Interviewer: The target is a LuxR C-terminal-related transcriptional regulator from Halobacteria.

Target sequence: MGQSDTMLSPREQEVLEQMQKTLNTRSIATAMDIRISTVHTYLQRIDEKQRKAAATLAALDDIEYDERRARMTRDDDDDEGDSARDET

Starting minibinder: SLSRETRTKMMNIQIKLYAAVASGSSISEVEEEFERLLASTSSEDERRILRRAFSDLREEIKS

In silico complex, binder last:
Amino acid sequence: MGQSDTMLSPREQEVLEQMQKTLNTRSIATAMDIRISTVHTYLQRIDEKQRKAAATLAALDDIEYDERRARMTRDDDDDEGDSARDET
Amino acid sequence: SLSRETRTKMMNIQIKLYAAVASGSSISEVEEEFERLLASTSSEDERRILRRAFSDLREEIKS
């Protein structure tokens, strides 16, 4: 049941699988029976998806960090009562 | 011969290198990332493999 759940297309996943066997772009193209220029296009798309995923994770970390700091500050400063601070 | 973690890091470097070349961007940041990977790799066999692989990639993008 371990299915890949990524933004990568099937062909982009094949590129990554070939990269585990070779670090030579021409060899990847030959193994997939595609042009070298097509391999370059897939690598660009993989890079774009990786950058977007990293930015998303960083944004989530910033939210969690800000929430943790806000909680610590509120606890230390001792407000006059509990508020509806975390519904989820 | 490369550990799974080290191979994954090198694959990332290869991807970034070609993306930089395709966009006409400087490869300096990718080169720095490679040096950090090399510095963090204690296995002499793995270091040799990494140096060879990166050298081959740099020669490939020259052509």

Designer: All structures and outcomes here are computed predictions, not measurements, and real binding may differ.

Interviewer: What does the binder mutation A53→H do?

Designer: It is predicted to be neutral, so the starting sequence remains the working design. At this spot in helix 3, alanine and histidine both rest against target L23, and the larger ring finds no new partner.

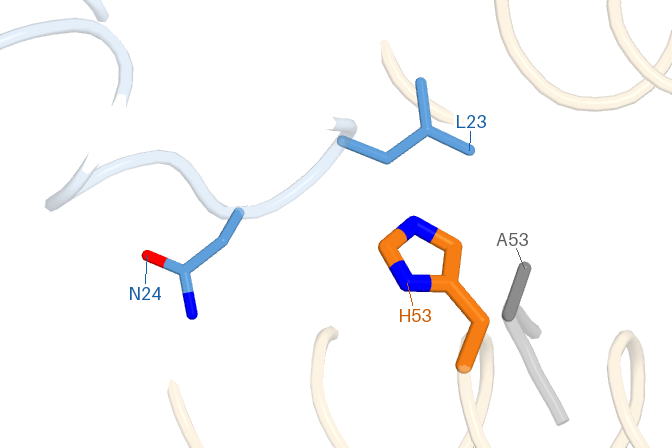
A53→H near target L23 and N24, with the old side chain gray, the new one orange and target residues blue. Dashes in these pictures mark polar contacts in a single prediction; the discussion ignores those that don't recur across predictions.

Interviewer: And L57→A with E60→R, in the same helix?

Designer: That variant ranks about level and is not kept. Shortening L57 removes only a marginal contact with target L23. Arginine hydrogen-bonds to target T25, where glutamate just skims N24, T25 and R26, but the pair brings no net gain.

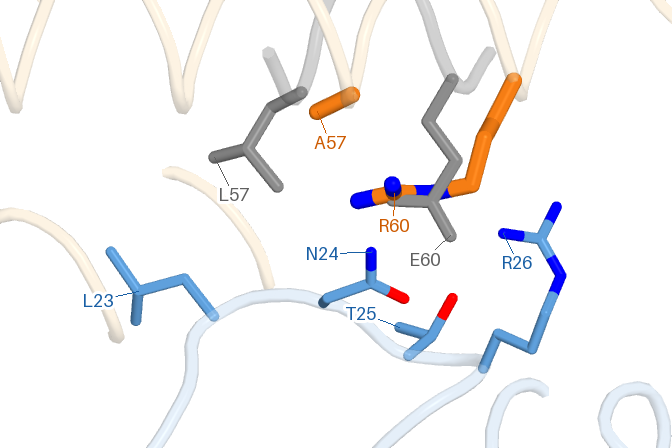
L57→A and E60→R beside target L23, N24, T25 and R26.

Interviewer: What about R7→Y with Q14→E, in helix 1?

Designer: The pair underperforms in silico, and the binder can no longer be placed reliably. In the working design, R7 hydrogen-bonds to the target backbone at M19 and Q20, and Q14 does so at L23. Disrupting those bonds may be the cause, though neither mutation can be blamed individually.

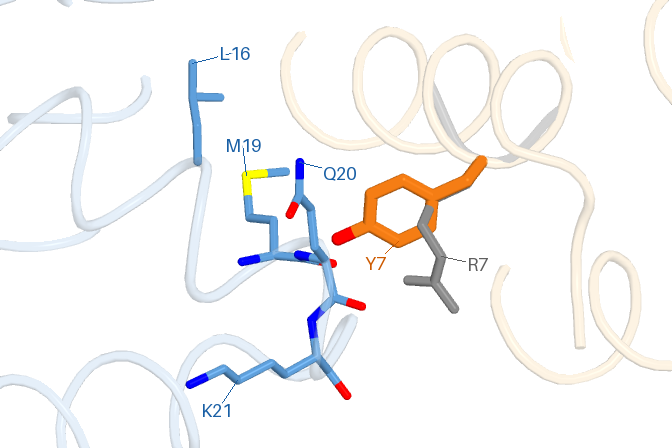
R7→Y, with the variant laid onto the earlier design's pose, near target L16, M19, Q20 and K21.

Interviewer: How do K16→R and A19→G fare together?

Designer: They come out far ahead in the prediction, and both enter the working design. In helix 1, arginine grazes target D47 and Q50, where lysine reaches only D47, while glycine gives up most of alanine's contact with D47. Elsewhere, binder E60 gains a hydrogen bond to target H40. Losing the methyl may let the binder settle differently, and arginine may suit the acidic D47, but their contributions are not separated.

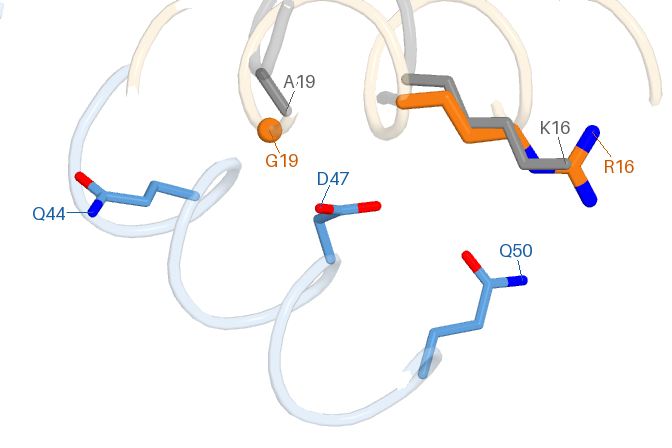
K16→R and A19→G facing target Q44, D47 and Q50.

Interviewer: What happens with I15→L?

Designer: It ranks far lower, so isoleucine stays. From the middle of helix 1, I15 lies against target M19, I46 and D47, whereas leucine trades D47 for L43. Both are hydrophobic and equal in size, which suggests that where the side chain branches matters here.

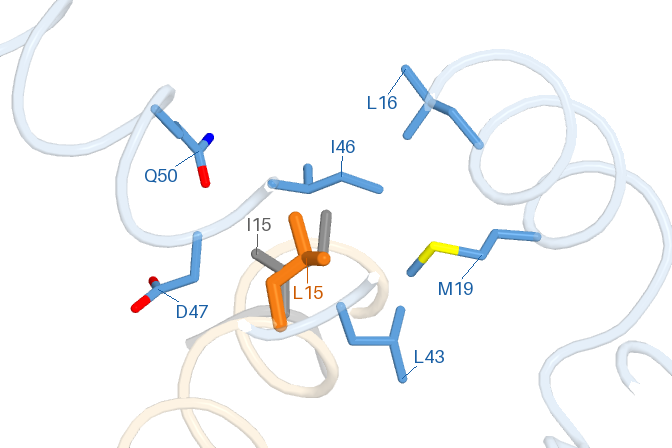
I15→L among target M19, L43, I46 and D47.

Interviewer: And E60→H?

Designer: This variant is a poorer predicted binder. Glutamate now hydrogen-bonds to target T25 and H40. Histidine bonds to target R26 instead and leans on R26 and H40, which apparently does not make up for the carboxylate's bonds.

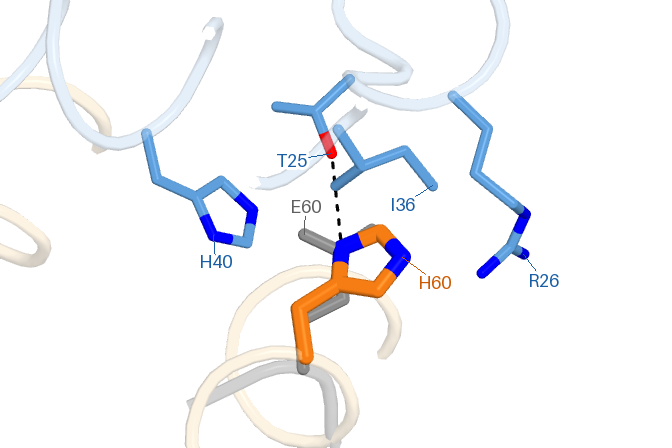
E60→H with target T25, R26, I36 and H40.

Interviewer: What does L2→P do, in the binder's opening loop?

Designer: It is predicted to be deleterious. A faint contact with target L23 disappears, and binder R7 and M11 both stop packing against target Q20. Proline's restricted backbone may shift how the start of helix 1 meets the target.

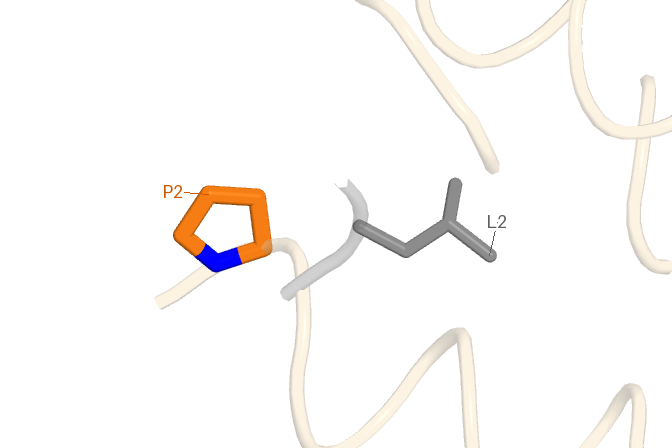
L2→P, with the old binder laid onto the new pose and no target residue close enough to draw.

Interviewer: How about Y18→H, in helix 1?

Designer: It outperforms the working design in silico and is carried forward. Histidine still sits against target H40 and L43, though tyrosine's hydrogen bond to H40 is gone. Binder Q14 gains a bond to target T25, so the smaller ring may let neighbouring residues fit better.

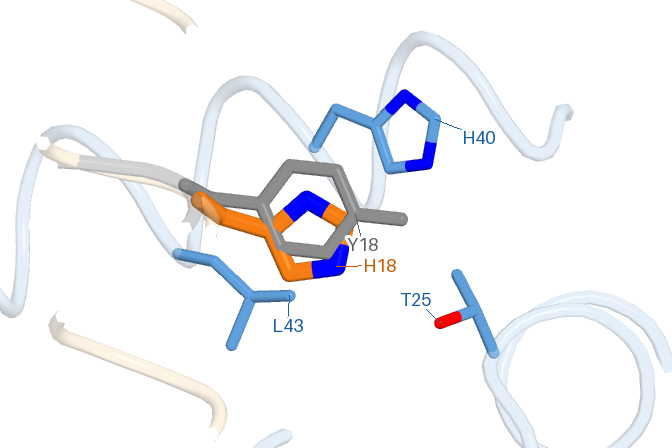
Y18→H beside target T25, H40 and L43.

Interviewer: And A22→L, a turn further along?

Designer: That comes out far behind in the prediction. Leucine keeps alanine's contact with target Q44 and adds H40, but binder A53 loses target L23. The extra bulk may tilt the binder out of position.

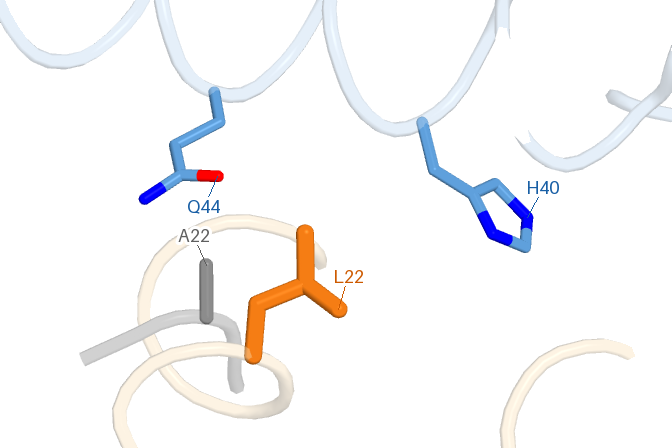
A22→L next to target H40 and Q44.

Interviewer: What comes of R7→Q?

Designer: The ranking is essentially unchanged, and arginine stays. Glutamine retains the hydrogen bond to the backbone of target M19 and the packing against Q20. It loses the bond to Q20 but reaches L23, perhaps an even trade.

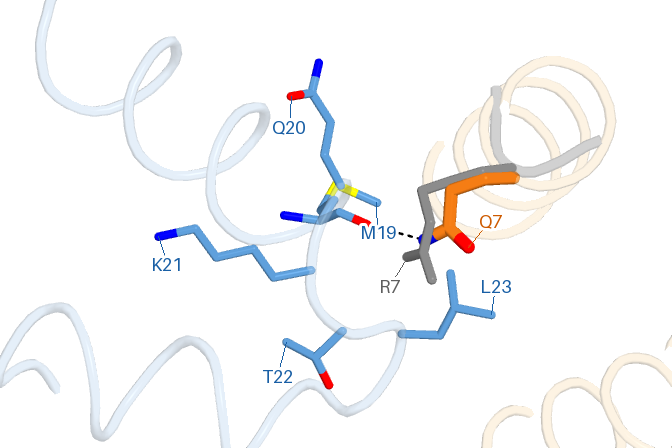
R7→Q along the target stretch from M19 to L23.

Interviewer: And M11→Q, also in helix 1?

Designer: It makes a much poorer predicted binder. Methionine nestles against target M19 and Q20. Glutamine keeps M19 and hydrogen-bonds to its backbone but loses Q20, and binder E60 loses its bond to target H40. A polar amide seems a poor substitute for a long hydrophobic chain.

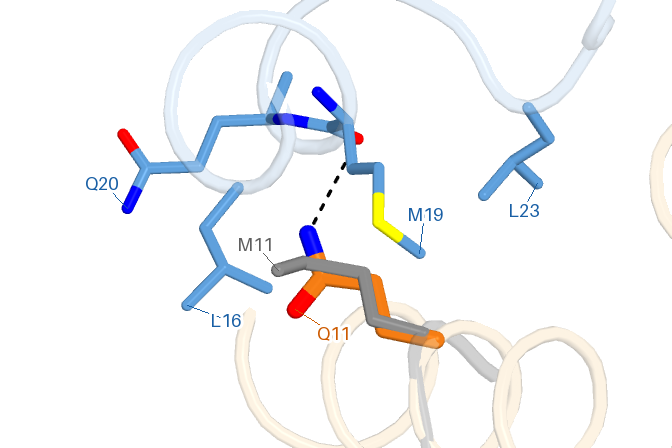
M11→Q among target L16, M19, Q20 and L23.

Interviewer: How does R7→H fare?

Designer: It ranks higher and joins the working design. Histidine keeps the backbone bond to target M19, drops the one to Q20, and lies against Q20 and L23. Glutamine makes the same contacts without a gain, so contacts alone don't explain this result.

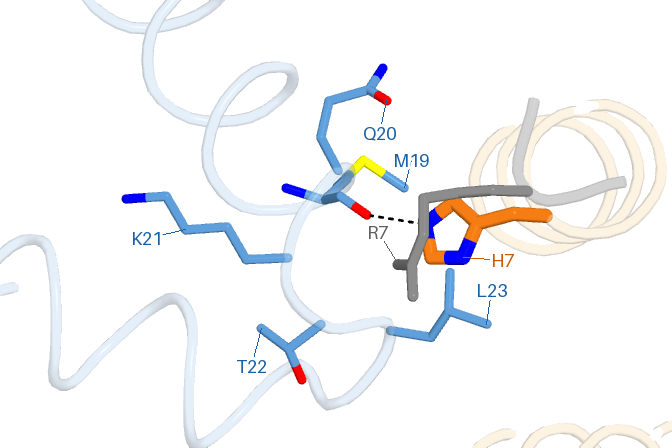
R7→H near target M19, Q20 and L23.

Interviewer: What about M11→L?

Designer: It underperforms in silico, and methionine remains. Leucine holds on to target M19 but, like glutamine, loses Q20. Being hydrophobic appears insufficient without methionine's reach and flexibility.

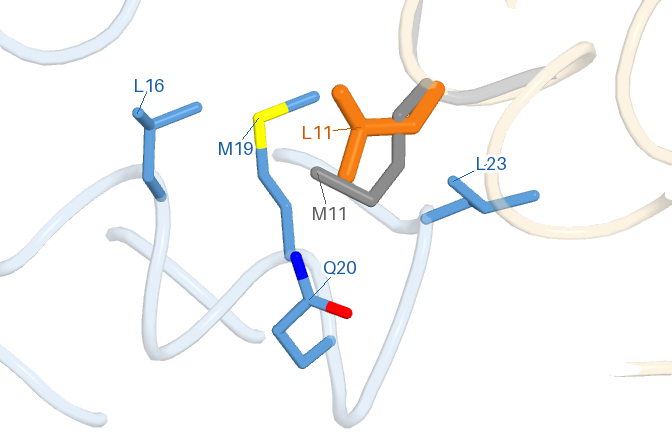
M11→L facing target L16, M19, Q20 and L23.

Interviewer: And A22→L on the present working design?

Designer: It ranks lower here too. Alanine and leucine each contact only target Q44, so the contacts offer no explanation, although limited room would fit both results.

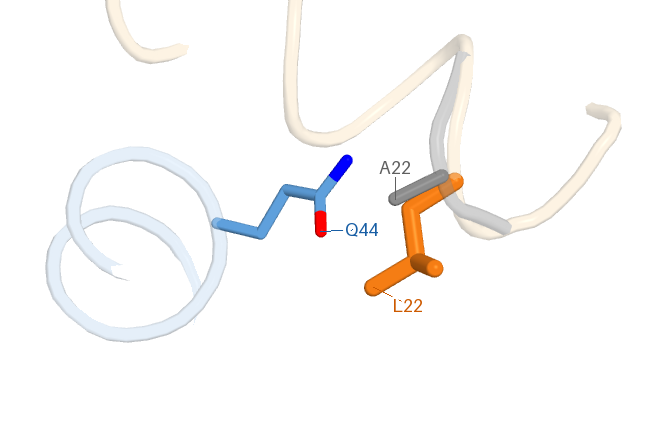
A22→L beside target Q44.

Interviewer: What do R52→E and A53→H do together, in helix 3?

Designer: They give a better predicted binder, and both are kept. Position 52 has no lasting target contact either way, while H53 settles against target L23, which alanine by now only brushes. Binder M11 also reaches L23, and binder Q14 loses its bond to target T25. Fuller coverage of L23 may help, but A53→H alone is neutral in the starting design, so the charge reversal or the intervening mutations may matter.

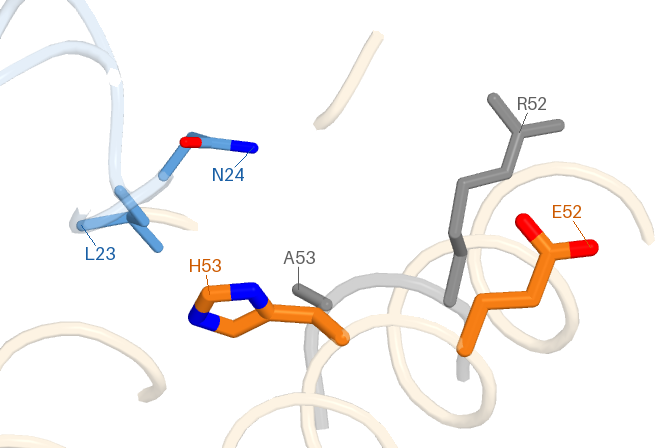
R52→E and A53→H with target L23 and N24.

Interviewer: And Q14→F?

Designer: That mutation is predicted to be deleterious. Glutamine touches target M19 and hydrogen-bonds to the backbone of L23. Phenylalanine spreads across target M19, L23, T25 and L43 but cannot make that bond, and binder H18 loses contact with target H40. The added packing probably fails to offset those losses.

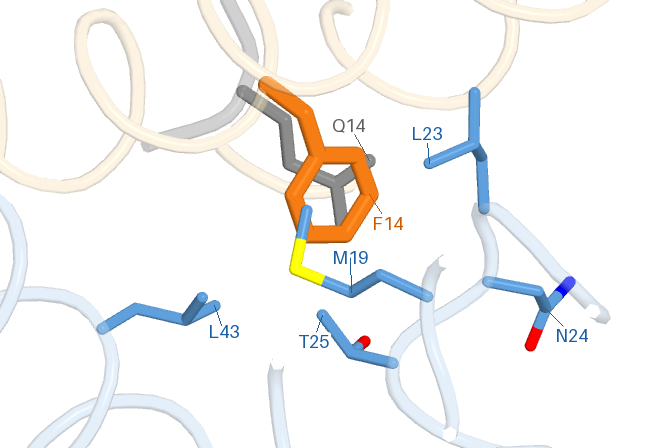
Q14→F among target M19, L23, T25 and L43.

Interviewer: Which design is best overall?

Designer: The one carrying R7→H, K16→R, Y18→H, A19→G, R52→E and A53→H, which comes out far ahead of the start in the prediction.

Final sequence: SLSRETHTKMMNIQIRLHGAVASGSSISEVEEEFERLLASTSSEDERRILREHFSDLREEIKS

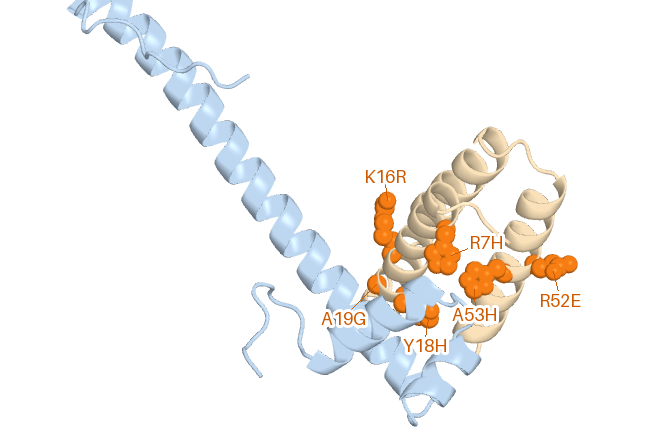
The final complex, with the target pale blue, the binder pale orange and side chains that differ from the start as orange spheres.

Interviewer: So what does this target want from a binder?

Designer: The predictions favor an interface carried by helix 1, with closely fitted hydrophobic side chains: isoleucine at 15 against target M19, I46 and D47, and methionine at 11 across target M19, Q20 and L23. Around them, they favor hydrogen bonds to the target backbone, from binder H7 to M19 and from binder Q14 to L23, plus histidine at 18 against target H40 and L43. Binder H7, M10 and H53 help surround target L23, while glutamate at 60 bonds to target T25 and H40.

Small residues seem to suit the surface near target Q44 and D47: alanine at 22, and glycine at 19, seen only together with arginine at 16. The predictions disfavor leucine at 11, 15 or 22, glutamine at 11, phenylalanine at 14, histidine at 60 and proline at 2, even where the replacement touches more of the target.